Interviewer: The target is a DUF4143 domain-containing protein from Microbacterium.

Target sequence: MTVANLRVVGFVVSELLKQQARSEHEYDLFHFRDRDGIEVDIVVELRDGSVLAFEVKAGSTVKSEHFRGLRFLRDRLGDRFLGGYVLNTASRGVAFGDRLGALPISALSEL

Starting nanobody, numbered sequentially along its chain: QVQLVESGGGLVQAGGSLRLSCAASGYTFNITAMGWYRQAPGKERELVAGIRISSGITYYADSVKGRFTISRDNAKNTVYLQMNSLKPEDTAVYYCAARDLLDRPMKYWGQGTQVTVSS

Co-folded model of the target and the binder:
Amino acid sequence: MTVANLRVVGFVVSELLKQQARSEHEYDLFHFRDRDGIEVDIVVELRDGSVLAFEVKAGSTVKSEHFRGLRFLRDRLGDRFLGGYVLNTASRGVAFGDRLGALPISALSEL
Amino acid sequence: QVQLVESGGGLVQAGGSLRLSCAASGYTFNITAMGWYRQAPGKERELVAGIRISSGITYYADSVKGRFTISRDNAKNTVYLQMNSLKPEDTAVYYCAARDLLDRPMKYWGQGTQVTVSS
Repeated sequence: MTVANLRVVGFVVSELLKQQARSEHEYDLFHFRDRDGIEVDIVVELRDGSVLAFEVKAGSTVKSEHFRGLRFLRDRLGDRFLGGYVLNTASRGVAFGDRLGALPISALSEL
Repeated sequence: QVQLVESGGGLVQAGGSLRLSCAASGYTFNITAMGWYRQAPGKERELVAGIRISSGITYYADSVKGRFTISRDNAKNTVYLQMNSLKPEDTAVYYCAARDLLDRPMKYWGQGTQVTVSS
């Protein structure tokens, strides 16, 4: 992970923690990493076991490889998986298959 | 993939204390919660205390609140149950349990450690 990506991940985690402190909804934040090298930057597990997942990228270009971990969680978790998103610096959201997409980092303010 | 090993059980007088340990080994990166269950003879297994790994949020059964404390040491992947002011009704086999993100029910279980509280 590049220095720029680390800074953006830190910002995203900080925003989620601020929202958690003010929210009536409880959730946990994790990093997911399995033995086969599948990795997802931010995983949010809600109280009911539902999952949102995020990959954080500093640039605006969306590549299919950015969704590798998100697809894994979607396929493995089935109905528990609510959505998986690449968060980047683009100004607009883009759908990227079933329950997957790319979103501006600013979209976190609406959680 | 994950093994849980309990220790610290034994015989203790009423009013005494014990500290149970549960060491997790194997691929523990995705463990999201751990807890302690107990089962006395003729009774159903019950959740005693739990801890969510990321948030640190704890749970306690009403029967142990104020007497038992669950804690963890992330560096060692170990969860502890400090049991104070023990009563004969706390006598049971205590089981450590854990779940990961991928499977909602407690997936991994230890072999259990006996706690016996004499009057």

All structures and binding outcomes here are computed predictions, not measurements.

The first round is Leu102Asp, in the binder's CDR3, where leucine rests against target Phe32 and Arg76. What happens?

Designer: It is a predicted loss, and the variant has no reliable binding pose. Aspartate might suit the arginine, but its charge is probably unwelcome beside the aromatic ring.

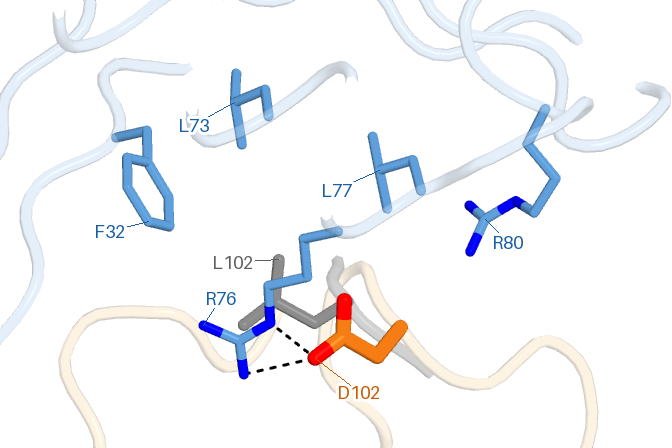
Leu102Asp near target Phe32 and Arg76, with the old side chain gray, the new one orange and target residues blue. In every panel, a dashed line is a polar contact in that particular model; a bond that most other predictions lack is treated as absent in the text.

Interviewer: What about Phe29Pro in CDR1? The phenylalanine lies along target His31, Phe32 and Arg33.

Designer: The prediction is essentially unchanged, so phenylalanine stays. Proline only grazes target His31 and Arg33, suggesting that the original ring contributes little here.

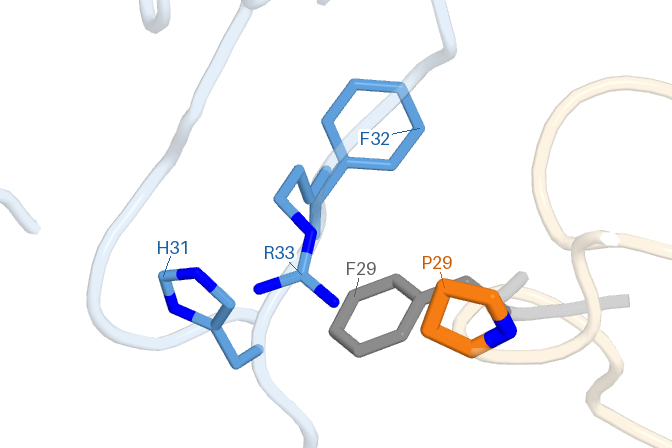
Phe29Pro beside target His31, Phe32 and Arg33.

Interviewer: Phe29Tyr/Ser55Lys/Arg99Tyr changes that same phenylalanine, a CDR2 serine hydrogen-bonded to target Asp28, and a CDR3 arginine salt-bridged to target Glu45. How does it fare?

Designer: Together they give a predicted loss, with no dependable placement on the target. Removing the salt bridge is a plausible cause, though the three changes cannot be separated.

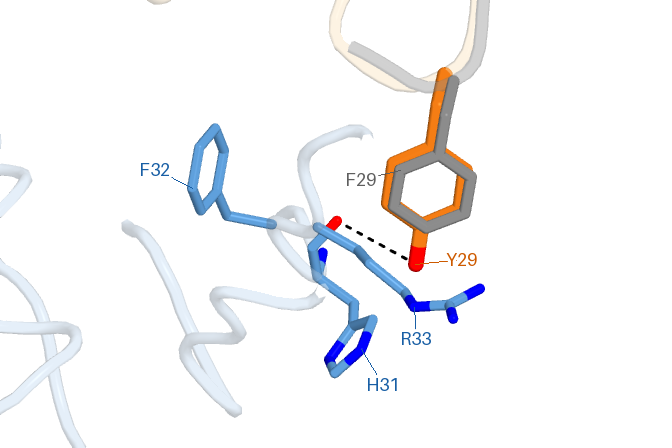
Phe29Tyr with target His31, Phe32 and Arg33.

Interviewer: And Thr32Ser, where the CDR1 threonine leans on target Phe30?

Designer: A loss is predicted, and the binding pose becomes uncertain. Serine keeps the hydroxyl but lacks the methyl group, so this position may need nonpolar surface against the target's ring.

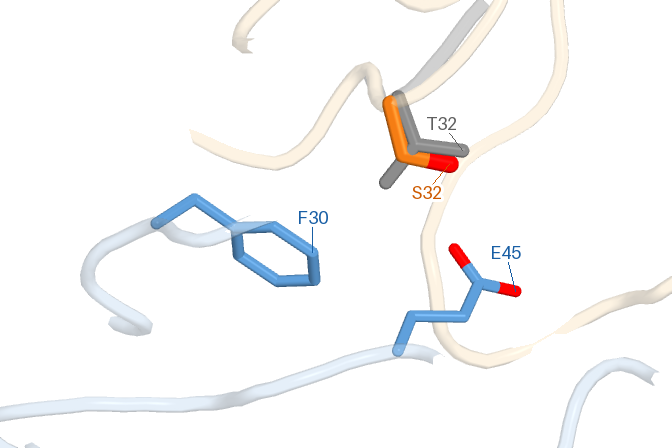
Thr32Ser near target Phe30 and Glu45.

Interviewer: Next is Arg52Gln/Ile57Tyr in CDR2. The arginine forms a salt bridge with target Asp28, and the isoleucine touches target Glu26.

Designer: Neither gain nor loss is predicted, so the start remains the running best. Gln52 still touches target Asp28 without the charge pairing, Tyr57 meets target Arg47, and binder Arg99 now sits near the like-charged target Arg80. The bridge seems dispensable, unless the tyrosine compensates.

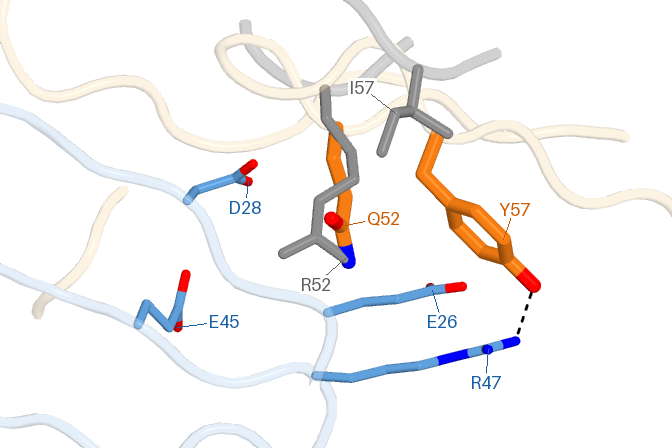
Arg52Gln/Ile57Tyr with target Glu26, Asp28 and Arg47.

Interviewer: What of Tyr27Trp/Leu101Asp? In CDR1, Tyr27 lies against target Arg33, Asp34 and Arg35, hydrogen-bonding to the backbone of the first two. In CDR3, Leu101 touches target Val43, and its backbone hydrogen-bonds to target Arg80.

Designer: The pair brings a predicted loss and no convincing pose. Aspartate beside a hydrophobic valine is probably costly, and tryptophan may not reproduce tyrosine's hydrogen bonds. Either could be responsible.

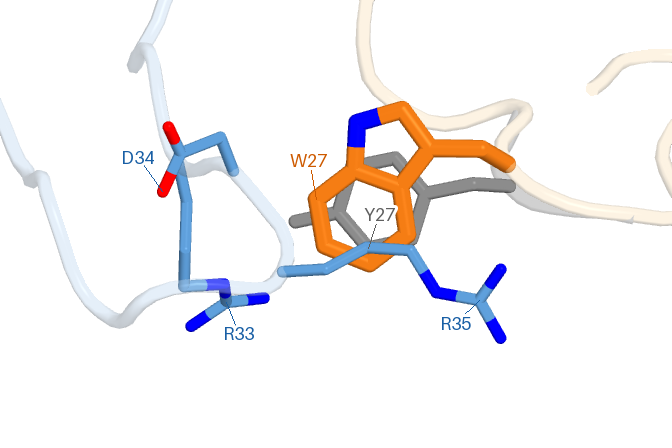
Tyr27Trp, overlaid on the earlier pose, with target Arg33, Asp34 and Arg35.

Interviewer: Phe29Asp/Asn30Ile/Ser55Arg revisits the ring beside target His31 and the serine bonded to target Asp28. Asn30, in CDR1, touches target Phe32 and hydrogen-bonds to the backbone of target Arg33.

Designer: That comes out as a predicted loss, without a trustworthy arrangement of the complex. Isoleucine's side chain cannot make asparagine's hydrogen bond, which is one possible explanation among several.

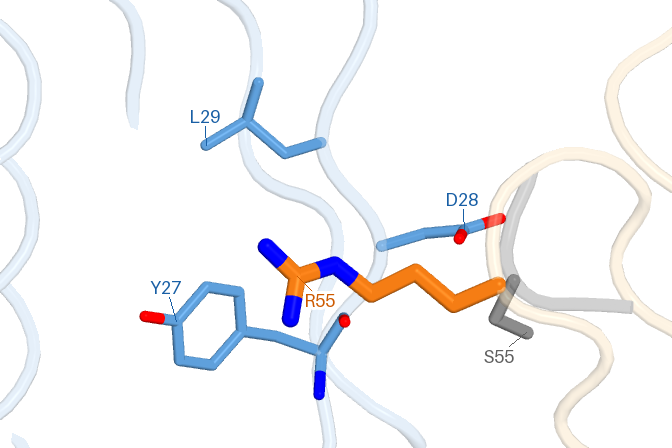
Ser55Arg near target Tyr27, Asp28 and Leu29.

Interviewer: How about Asn30Leu/Ser55Thr/Leu102Ile? These replace the asparagine bonded to target Arg33, the serine bonded to target Asp28, and the leucine against target Phe32 and Arg76.

Designer: Again the prediction is a loss, and no clear pose emerges. Two changes are conservative, but both add branching near the backbone. That could disturb the fit, as could losing the asparagine's amide.

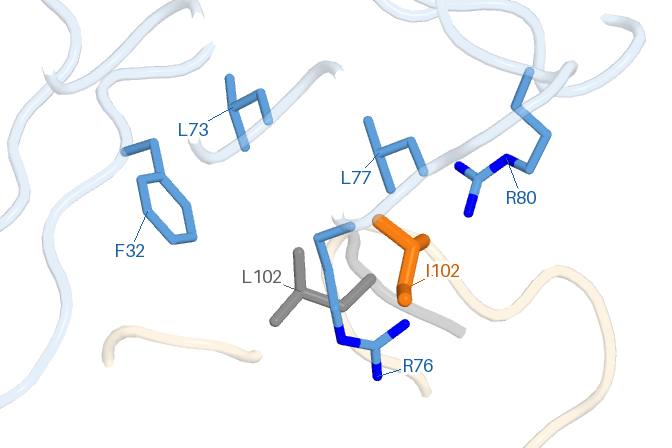
Leu102Ile, overlaid on the earlier pose, near target Phe32 and Arg76.

Interviewer: Arg52Lys changes only the partner in the salt bridge to target Asp28. Does it matter?

Designer: The predicted result is level, and arginine stays. Lysine touches that aspartate without bridging to it, while binder Arg99 again lies near target Arg80. This supports the idea that the bridge adds little.

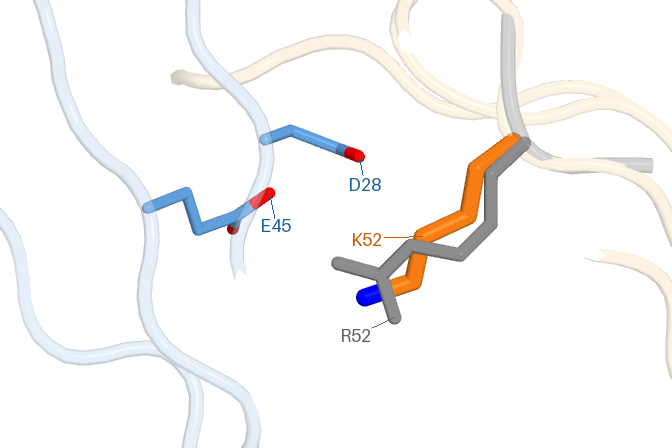
Arg52Lys with target Asp28 and Glu45.

Interviewer: Then Leu101Phe, at the leucine that touches target Val43 and bonds through its backbone to target Arg80?

Designer: This is a predicted gain and becomes the running best. Phe101 keeps the backbone bond and contacts target Phe30, Phe32, Val43, Glu45, Val51 and Leu77. The ring appears to fill a largely hydrophobic pocket between strands and a helix that leucine only partly occupies. That apparently outweighs binder Arg99 approaching target Arg80.

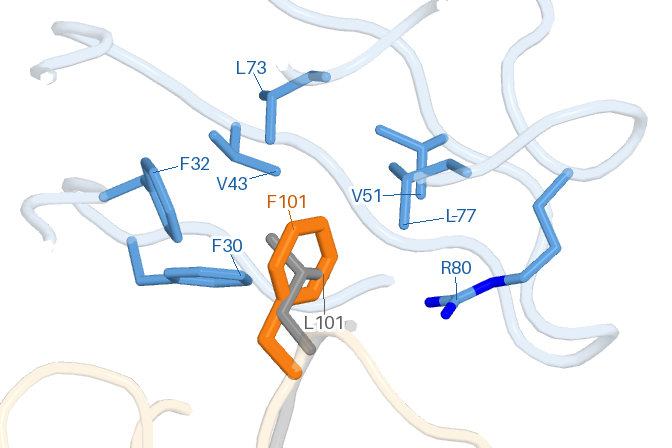
Leu101Phe among target Phe30, Phe32, Val43, Val51 and Leu77.

Interviewer: On that design comes Phe29Tyr/Thr32Arg/Ile57Val. Here Phe29 touches target Arg33, Thr32 target Phe30, and Ile57 target Glu26.

Designer: A gain is predicted, and all three carry forward. Tyr29 touches target His31 and Arg33 and hydrogen-bonds to the histidine, Arg32 lies against target Phe30, and Val57 makes no lasting contact. Phe101 also reaches target Leu73, while Arg52 loses its salt bridge. The new hydrogen bond and fuller packing may both help, but no change is isolated.

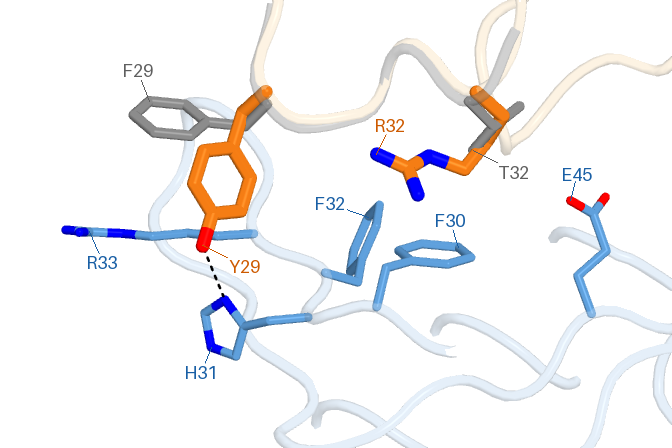
Phe29Tyr/Thr32Arg with target Phe30, His31 and Arg33.

Interviewer: What does Ser55Gly/Pro105Gly do? The serine now only brushes target Asp28, and the CDR3 proline has no persistent target contact.

Designer: It yields a predicted gain, so both glycines join the running best. Neither holds a contact with the target, so the contacts do not explain this. Glycine may let the loops settle more comfortably.

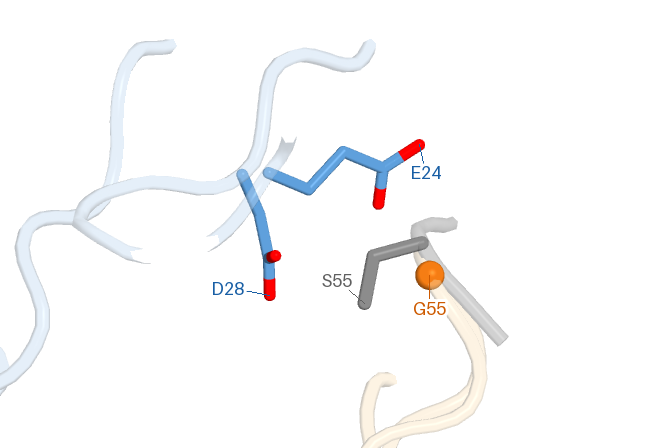
Ser55Gly near target Glu24 and Asp28.

Interviewer: Now Ser54Arg/Arg104Ser. Ser54, in CDR2, touches target Asp28. Arg104, in CDR3, forms a salt bridge with target Asp79 and rests against target Arg80 despite their shared charge.

Designer: The outcome is a predicted loss. Arg54 keeps the contact and hydrogen-bonds to the backbone of target Leu29, but Ser104 merely skims target Arg80. Losing the bridge and packing at 104 may outweigh the added bond.

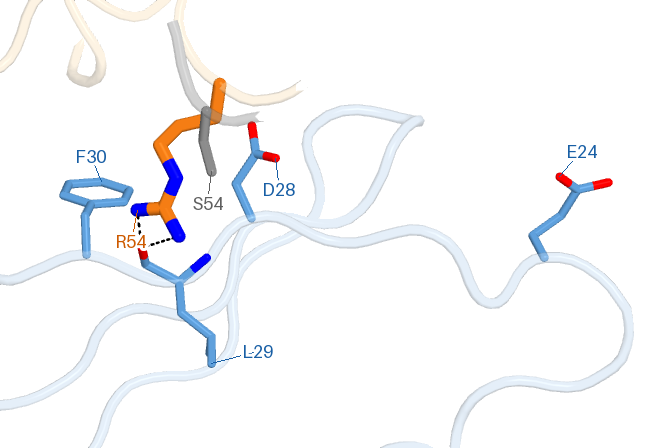
Ser54Arg beside target Asp28, Leu29 and Phe30.

Interviewer: And Arg99Gly? This arginine pairs with target Glu45 but also sits near the positive target Arg80.

Designer: A large loss is predicted. Glycine has no stable contact, Tyr27 stops packing against target Arg33, and Phe101 loses target Leu73. The arginine probably helps seat both loops, and its salt bridge seems worth much more than any repulsion costs.

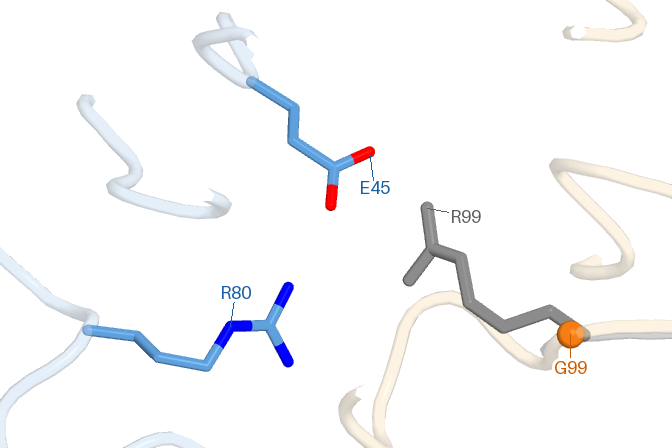
Arg99Gly with target Glu45 and Arg80.

Interviewer: Consider Tyr29Lys/Leu102Gln/Asp103Asn. Tyr29 hydrogen-bonds to target His31, Leu102 nestles against target Phe32, Phe72 and Arg76, and neighboring Asp103 forms a salt bridge with that arginine.

Designer: It amounts to a predicted loss. Lys29 touches only target Arg33. Gln102 hydrogen-bonds to target Arg76 but leaves both rings, and Asn103 gives up the bridge. Binder Arg32 and Ser54 gain polar contacts with target Asp28, apparently too little to compensate.

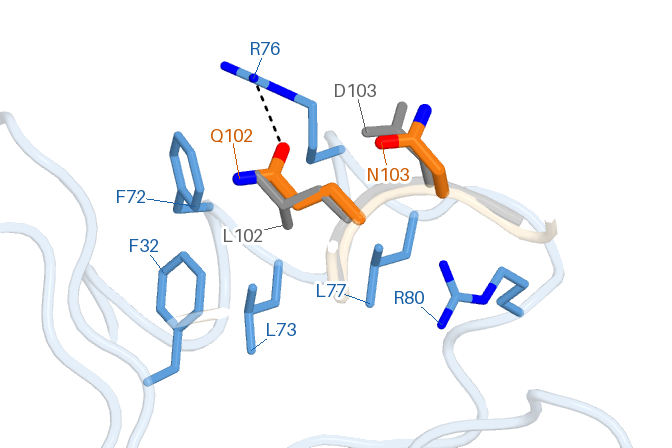
Leu102Gln/Asp103Asn near target Phe32, Phe72 and Arg76.

Interviewer: What about Tyr27Asp/Asp103Glu/Arg104Asp? The tyrosine spans target Arg33 to Arg35, while the other two pair with target Arg76 and Asp79, respectively.

Designer: Here the predicted loss is large. Yet each new residue makes a salt bridge: Asp27 with target Arg35, Glu103 with target Arg76, and Asp104 with target Arg80. Gone are Tyr27's packing and hydrogen bond, the pairing with target Asp79, and Tyr29's bond to target His31. Charge pairs seem a poor substitute, perhaps because water competes for them.

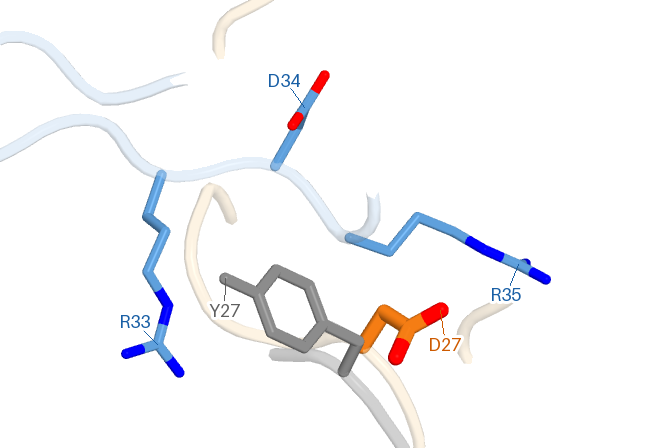
Tyr27Asp beside target Arg33, Asp34 and Arg35.

Interviewer: Tyr29His/Arg52Ile replaces the tyrosine bonded to target His31 and the arginine that, in the running best, again bridges to target Asp28. The result?

Designer: A predicted loss. His29 bonds to the backbone of target His31 but no longer packs against that residue, and Ile52 has no sustained contact. Binder Arg32 takes over the bridge to target Asp28, while Ser54 loses its contact there. Reduced packing in either loop could account for it.

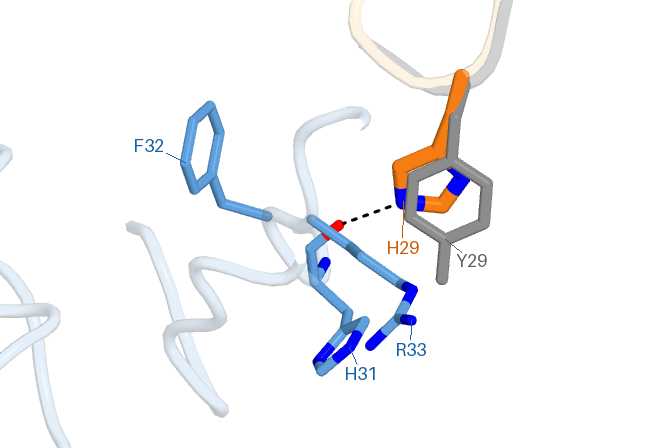
Tyr29His with target His31, Phe32 and Arg33.

Interviewer: How does Leu102Asp/Asp103Gln fare? The leucine contacts target Phe32, Phe72 and Arg76, with a backbone bond to target Arg80, and the aspartate pairs with target Arg76.

Designer: The prediction shows a loss. Asp102 takes over the salt bridge but gives up the packing and backbone bond, and Gln103 hardly reaches target Arg80. Binder Tyr27 and Arg104 add bonds to the target's backbone. Taken with the first round, this suggests that 102 needs a hydrophobic side chain.

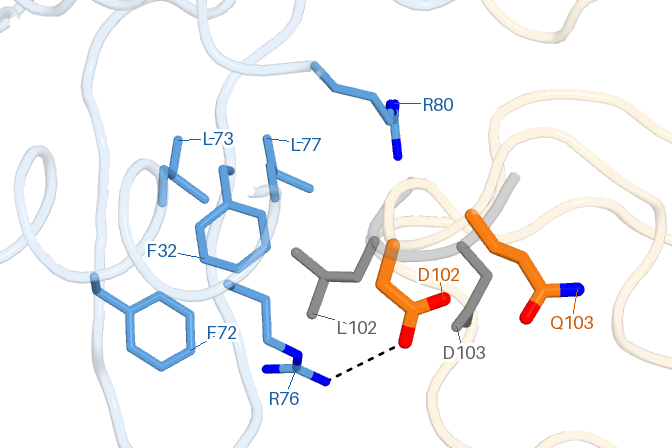
Leu102Asp/Asp103Gln near target Phe32, Phe72, Arg76 and Arg80.

Interviewer: And Arg32Asn, where the arginine lies against target Phe30?

Designer: That change produces a predicted loss. Asparagine hydrogen-bonds to target Glu45 instead, while Tyr29 loses its bond to target His31 and Phe101 loses target Leu73. Like serine earlier, it probably offers the ring too little packing surface.

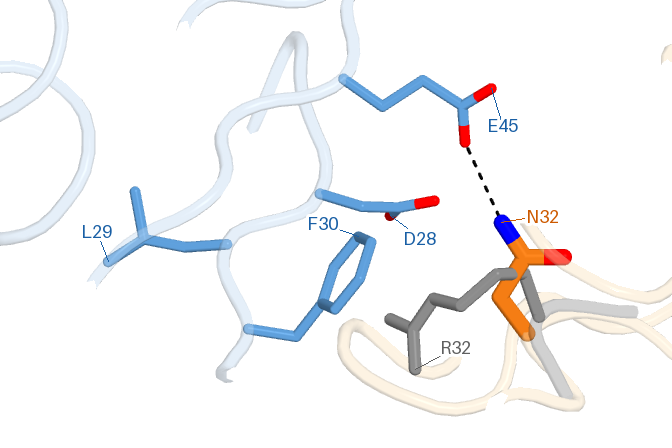
Arg32Asn with target Asp28, Phe30 and Glu45.

Interviewer: Which design is best overall?

Designer: The one carrying Phe29Tyr/Thr32Arg/Ser55Gly/Ile57Val/Leu101Phe/Pro105Gly, a large predicted gain over the start, with a confidently modelled interface.

Its sequence: QVQLVESGGGLVQAGGSLRLSCAASGYTYNIRAMGWYRQAPGKERELVAGIRISGGVTYYADSVKGRFTISRDNAKNTVYLQMNSLKPEDTAVYYCAARDFLDRGMKYWGQGTQVTVSS

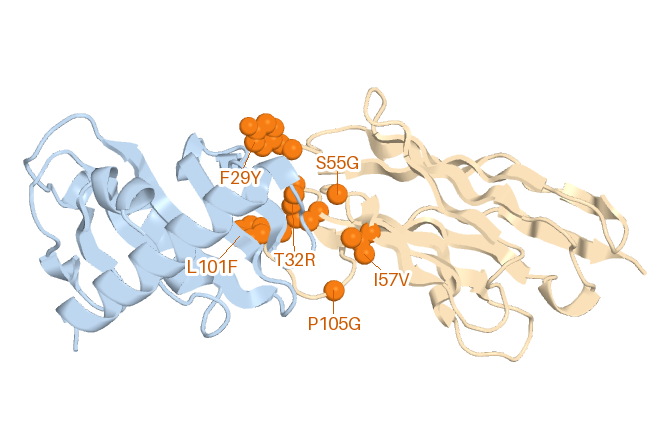
The whole final complex, with the target pale blue, the binder pale orange and side chains that differ from the start as orange spheres.

Interviewer: What does this target want from a binder?

Designer: The predictions favor a hydrophobic center in CDR3: phenylalanine at 101 for the pocket between the target's strands and helix, and leucine at 102 against target Phe32 and Phe72. Around it they favor Arg99 paired with target Glu45 and, judging from combined changes only, Asp103 with target Arg76 and Arg104 with target Asp79.

In CDR1, they favor side chains that both pack and hydrogen-bond, namely Tyr27, Tyr29 and Asn30, though that evidence also comes from combinations. Position 32 does best with something that can lie against target Phe30, as threonine and arginine do. Positions 52 and 57 look more tolerant, and glycines at 55 and 105 are favored as a pair.

The predictions argue against stripping the side chain from 99, putting serine or asparagine at 32, and trading aromatic or hydrophobic packing for acidic residues, even where a target arginine offers a salt bridge.